# Mutations in a nanobody designed against a bacterial DUF2147 domain-containing protein

The target is a bacterial DUF2147 domain-containing protein.

Target sequence: MKRLLAAAAILACTATPALAADPISGRWVTEEGDAVVTIGKCGASYCGKLSKYLETPPNGVNQKDVNNPNPRLRSRKLLGTPLLTNLTVDDDLWRGDIYDPRNGKTYRSVVRRKSASVLEVKGCIGPFCQTQNWRRAR

Starting nanobody, numbered sequentially: QLQLVESGGGLVQAGGSMRLSCAASGSFRLYSMGWHRQAPGKQRELVAAIGDDSTFYDDSVKGRFTISRDNTKNTVYLQMNSLKVEDTAVYYCARFHLFSLKLDYWGQGTQVTVSS

All structures and binding effects described here are computed, not measured.

## Aspartate 104 to glutamate

Binder Asp104, in CDR3, forms a salt bridge with target Arg102. Mutation to glutamate appears beneficial to predicted binding, and this candidate becomes the baseline. The bridge persists, and binder Lys102 gains contact with target Glu32. The longer side chain may let the loop settle while keeping the charges paired.

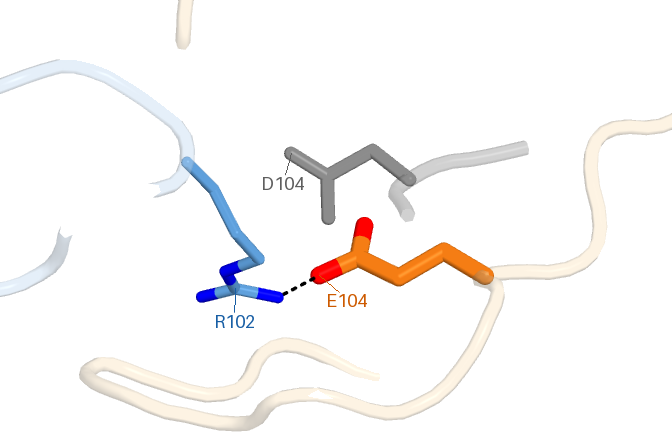
Aspartate 104 to glutamate beside target Arg102, with the old side chain gray, the new one orange and target residues blue. The close-ups each come from a single predicted structure, whose polar contacts are dashed; the text follows the consensus of the predictions, so the two can differ.

## Phenylalanine 56 to arginine

Binder Phe56, in CDR2, rests against target Ile125 and Phe128. On this prediction, arginine would make binding much weaker. The candidate has no reliable placement, plausibly because a charged group suits this nonpolar patch poorly.

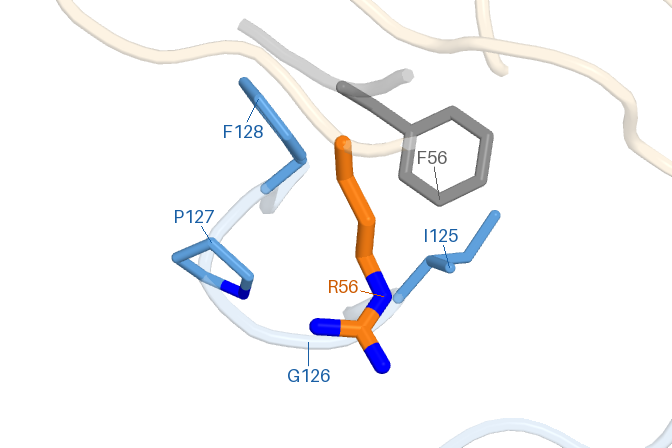
Phenylalanine 56 to arginine, with target Ile125 through Phe128.

## Serine 54 to isoleucine

Binder Ser54, in CDR2, touches target Phe128. Introduced here, isoleucine lowers the predicted affinity. It still touches Phe128, so the contacts do not explain the loss.

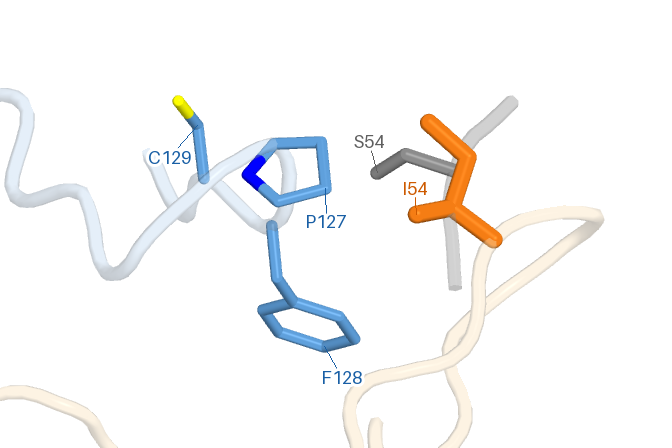
Serine 54 to isoleucine, with target Pro127, Phe128 and Cys129.

## Arginine 95 to asparagine

Binder Arg95, in CDR3, makes no consistent target contact. Mutation to asparagine counts as a loss for predicted binding. Asn95 makes none either, so the effect may be indirect, perhaps through loop shape.

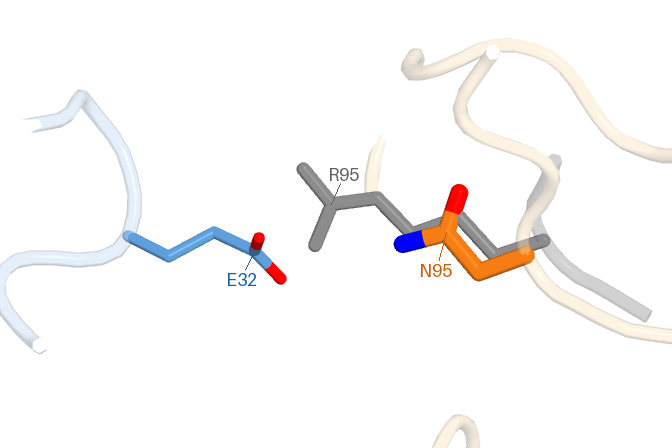
Arginine 95 to asparagine, with target Glu32.

## Histidine 97 to arginine and leucine 103 to proline

In CDR3, the backbone of binder His97 hydrogen-bonds to target Arg102, and binder Leu103 touches target Pro58. With arginine and proline in their places, predicted binding goes down sharply. No dependable bound structure emerges. Proline may distort the loop, although the two effects are not separated.

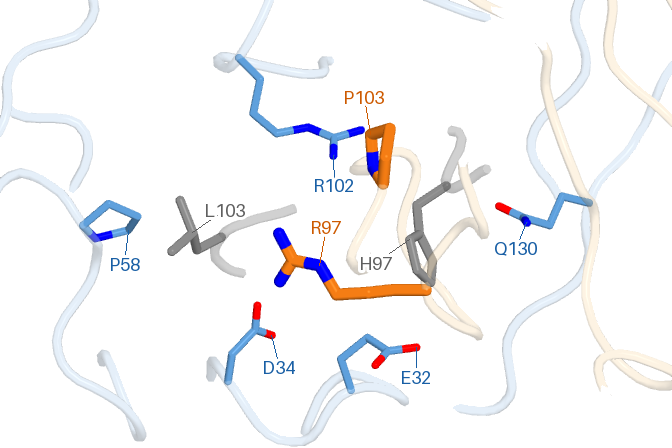
Histidine 97 to arginine and leucine 103 to proline, overlaid on the baseline pose, with target Glu32, Pro58 and Arg102.

## Serine 54 to tryptophan and serine 100 to threonine

Binder Ser54 touches target Phe128, while Ser100 in CDR3 lies against target Arg102 and makes a backbone hydrogen bond to it. The computed verdict on the paired mutations is strongly unfavorable. The binding geometry is uncertain. Either the bulky indole or threonine's extra methyl could crowd the interface.

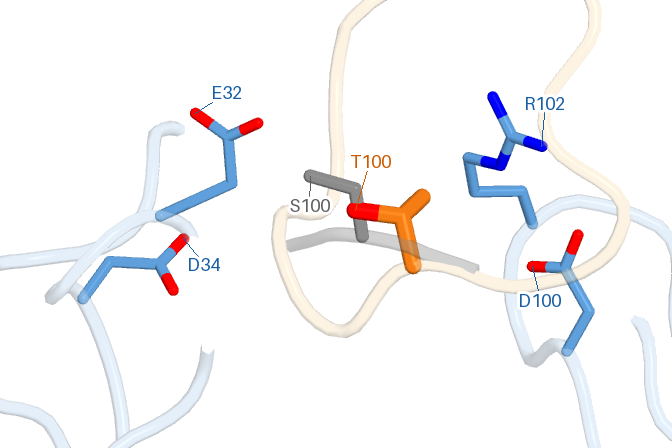
Serine 100 to threonine, with target Glu32, Asp34, Asp100 and Arg102.

## Arginine 95 to serine

This candidate replaces binder Arg95, which has no steady target partner, with serine. The mutation appears highly detrimental to predicted binding. The binder cannot be placed reliably. Together with the asparagine result, this suggests that arginine supports the conformation of CDR3.

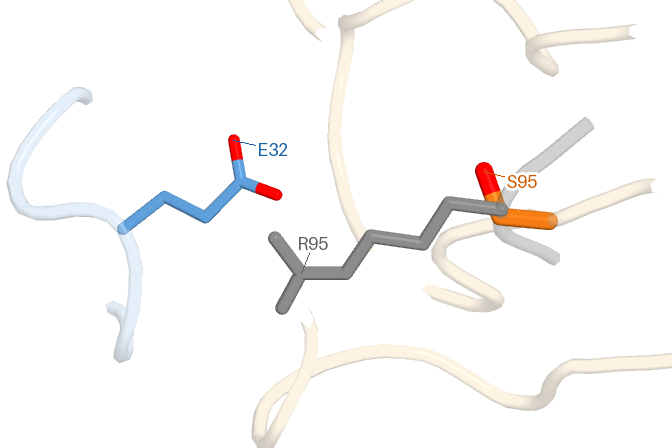
Arginine 95 to serine, with target Glu32.

## Serine 54 to methionine

Methionine replaces binder Ser54 beside target Phe128. On this prediction, binding would be about the same, and the baseline keeps serine. Met54 reaches target Pro127 as well as Phe128, and binder Glu104 gains packing against target Arg102. A flexible, unbranched chain may fit more easily than isoleucine does.

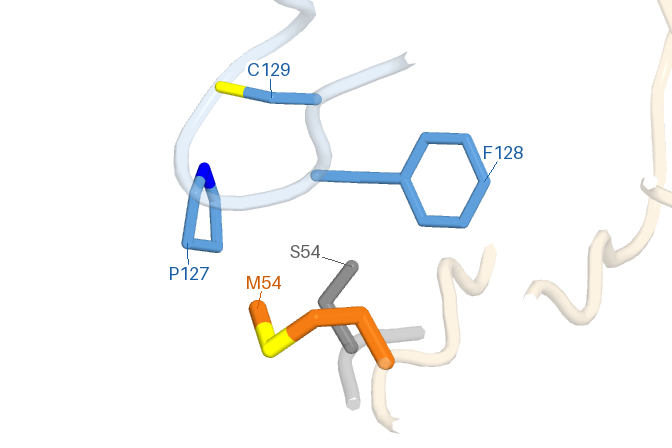
Serine 54 to methionine, with target Pro127, Phe128 and Cys129.

## Leucine 98 to glutamine

Binder Leu98, in CDR3, nestles among target Tyr107, Gly123, Ile125 and Gln130, with a backbone hydrogen bond to Gln130. Introducing glutamine severely compromises the modelled affinity.

Gln98 touches target Ile98, Gly123, Gln130 and Gln132 and hydrogen-bonds to the target backbone at Val121 and Gln130. Binder Phe99 gains contact with target Thr30, but binder Phe96 loses its backbone bond to Gln130. The new polar contacts probably cannot repay that loss and the missing packing against Tyr107 and Ile125.

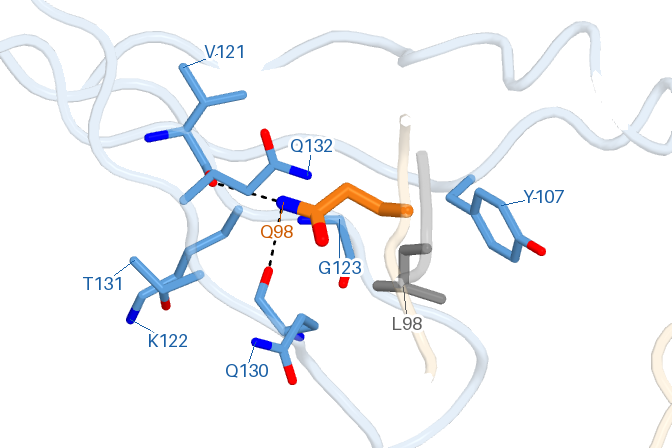
Leucine 98 to glutamine, with target Tyr107, Val121, Gly123, Gln130 and Gln132.

## Leucine 98 to tyrosine and leucine 101 to tyrosine

Binder Leu98 occupies the patch around target Tyr107 and Ile125, and Leu101, also in CDR3, meets target Leu50 and Pro101. Tyrosine at both positions counts as a heavy loss for predicted binding. No trustworthy complex results. The rings may be too large or too polar at either site.

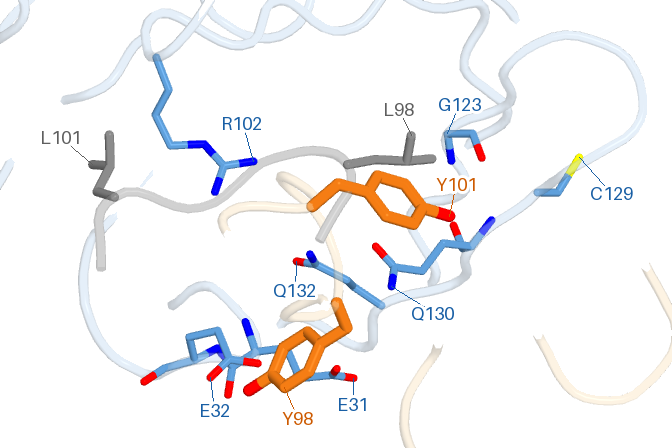
Leucines 98 and 101 to tyrosine, overlaid on the baseline pose, with target Glu32, Arg102, Gly123 and Gln130.

## Phenylalanine 56 to lysine

Lysine replaces the binder ring that covers target Ile125 and Phe128. Predicted binding drops steeply. As with arginine, the placement is unresolved, reinforcing the inference that this patch prefers a nonpolar partner to a positive charge.

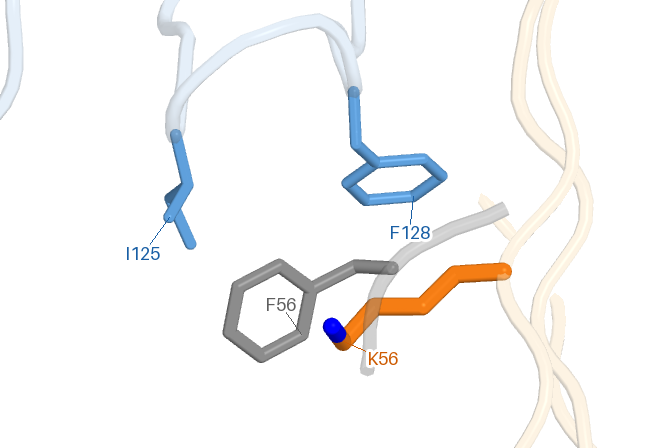
Phenylalanine 56 to lysine, with target Ile125 and Phe128.

## Leucine 101 to lysine

Binder Leu101 sits against target Leu50 and Pro101. The computed call on lysine here is strongly unfavorable. Its contacts cannot be assigned with confidence, but burying a charge against these nonpolar residues is likely costly.

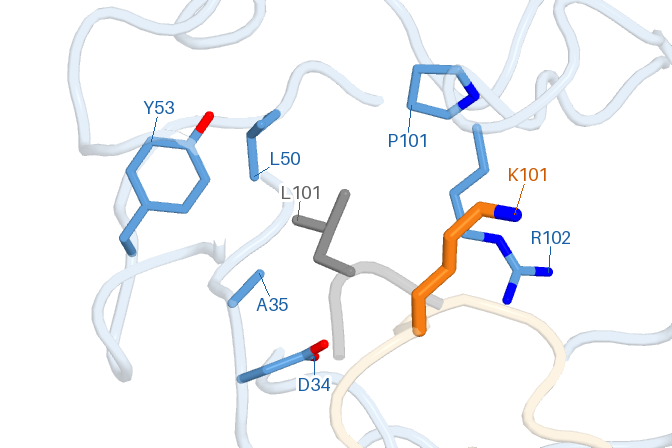
Leucine 101 to lysine, overlaid on the baseline pose, with target Ala35, Leu50, Tyr53 and Pro101.

## Phenylalanine 96 to leucine

Binder Phe96, in CDR3, touches target Phe128 and makes a backbone hydrogen bond to target Gln130. Leucine appears beneficial to predicted binding and joins Glu104 in the baseline. Both interactions survive, while binder Ser32 gains packing against Phe128 and binder Glu104 against target Arg102. The smaller side chain may let its neighbors approach more closely.

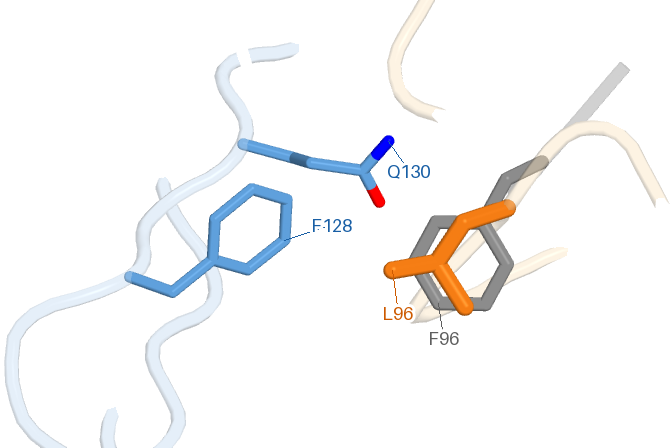
Phenylalanine 96 to leucine, with target Phe128 and Gln130.

## Serine 32 to glycine and serine 54 to methionine

Binder Ser32, in CDR1, touches target Phe128 and Gln130 and hydrogen-bonds to the latter, while binder Ser54 also meets Phe128. On this prediction, the two mutations would make binding far weaker. The candidate finds no convincing pose. Methionine alone is neutral on the previous baseline, so suspicion falls on glycine, which has no side chain to bond with Gln130, though it is not tested alone.

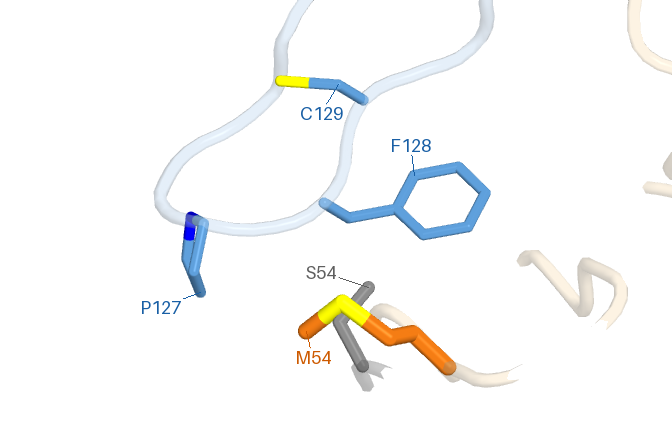
Serine 54 to methionine, with target Pro127, Phe128 and Cys129.

## Serine 32 to aspartate and histidine 97 to arginine

Binder Ser32 contacts target Phe128 and Gln130, and the backbone of binder His97 bonds to target Arg102. Introduced together, aspartate and arginine improve the predicted affinity, and both enter the baseline.

Asp32 keeps the Phe128 contact and the Gln130 hydrogen bond. Arg97 retains the backbone bond and adds a salt bridge to target Glu32. That bridge may outweigh the nearby like charge of Arg102 and the loss of binder Leu98's contact with target Gly123, but neither mutation can be credited alone. The result also makes proline the likelier liability in the earlier Arg97 pairing.

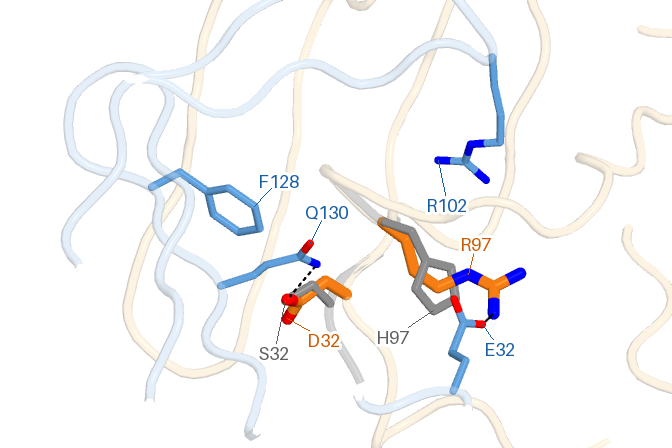
Serine 32 to aspartate and histidine 97 to arginine, with target Glu32, Arg102, Phe128 and Gln130.

## Leucine 103 to tyrosine

Binder Leu103 leans on target Pro58. Tyrosine rates as neutral for predicted binding and is not carried forward. Tyr103 lies against target Arg102 instead, while binder Glu104 loses its packing there, suggesting a roughly even exchange.

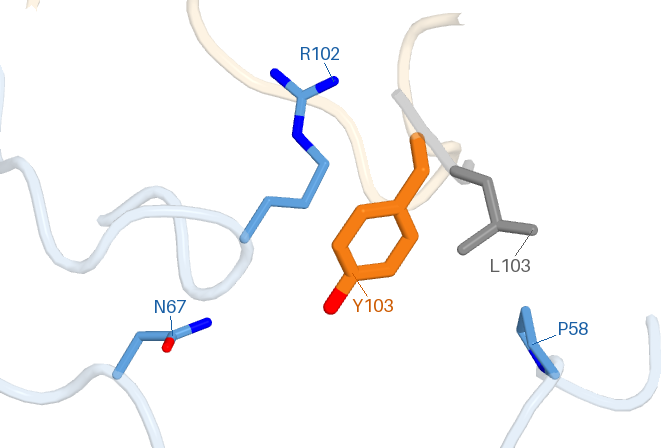
Leucine 103 to tyrosine, with target Pro58, Asn67 and Arg102.

## Isoleucine 50 to tyrosine

Binder Ile50, in CDR2, only grazes target Phe128. With tyrosine here, predicted binding goes down. Tyr50 makes a backbone hydrogen bond to target Gln130. Binder Asp52 gains a salt bridge to target Lys122, a backbone bond with target Cys129 and contact with Gln130. However, binder Asp32 loses Phe128 and Gln130, and binder Phe56 loses target Ile125. The larger ring seems to shift the interface at the expense of more useful contacts.

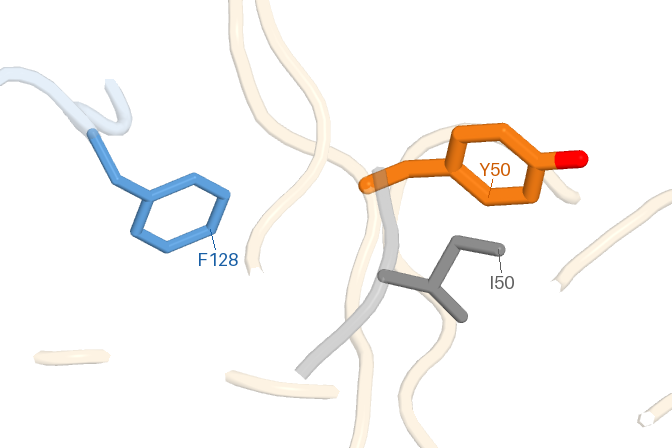
Isoleucine 50 to tyrosine, with target Phe128.

## The combined mutations and what the target favors

The best design carries serine 32 to aspartate, phenylalanine 96 to leucine, histidine 97 to arginine and aspartate 104 to glutamate. Its predicted binding is far better than the starting nanobody's, and its interface is modelled with confidence.

Final sequence: QLQLVESGGGLVQAGGSMRLSCAASGSFRLYDMGWHRQAPGKQRELVAAIGDDSTFYDDSVKGRFTISRDNTKNTVYLQMNSLKVEDTAVYYCARLRLFSLKLEYWGQGTQVTVSS

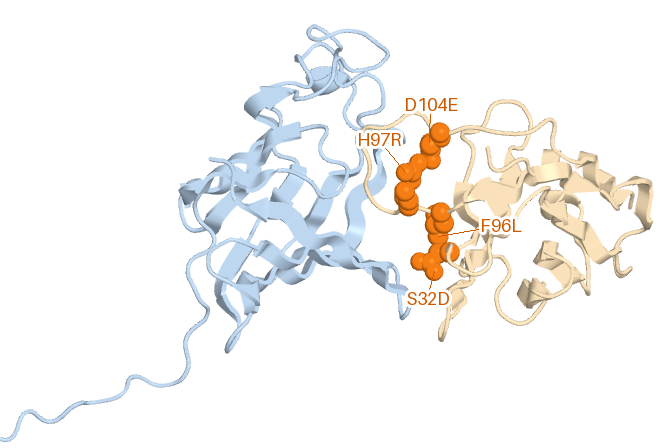
The final complex, with the target pale blue, the binder pale orange and the mutated side chains as orange spheres.

The predictions favor a nonpolar CDR3 core. Binder Leu98 meets target Tyr107 and Ile125, binder Phe99 meets target Leu83, Ile98, Tyr99 and Trp134, and binder Leu101 meets target Leu50 and Pro101. Backbone hydrogen bonds fasten this loop to target Arg102, Gln130 and Gln132. Around target Phe128, the preferred binder residues are phenylalanine at 56 and leucine at 96.

Polar side chains are favored around that core. Binder Asp32 hydrogen-bonds to target Gln130, binder Arg97 and Ser100 engage target Glu32, and binder Lys102 pairs with target Asp34 and Glu55. Glutamate is preferred to aspartate at binder position 104, although in the final model it lies against target Arg102 without the salt bridge.

In the binder, the predictions argue against positive charge at 56 or 101, glutamine at 98, paired tyrosines at 98 and 101, isoleucine at 54, tyrosine at 50 and small polar replacements for Arg95. Added contacts alone do not ensure stronger predicted binding, especially when they displace existing nonpolar packing.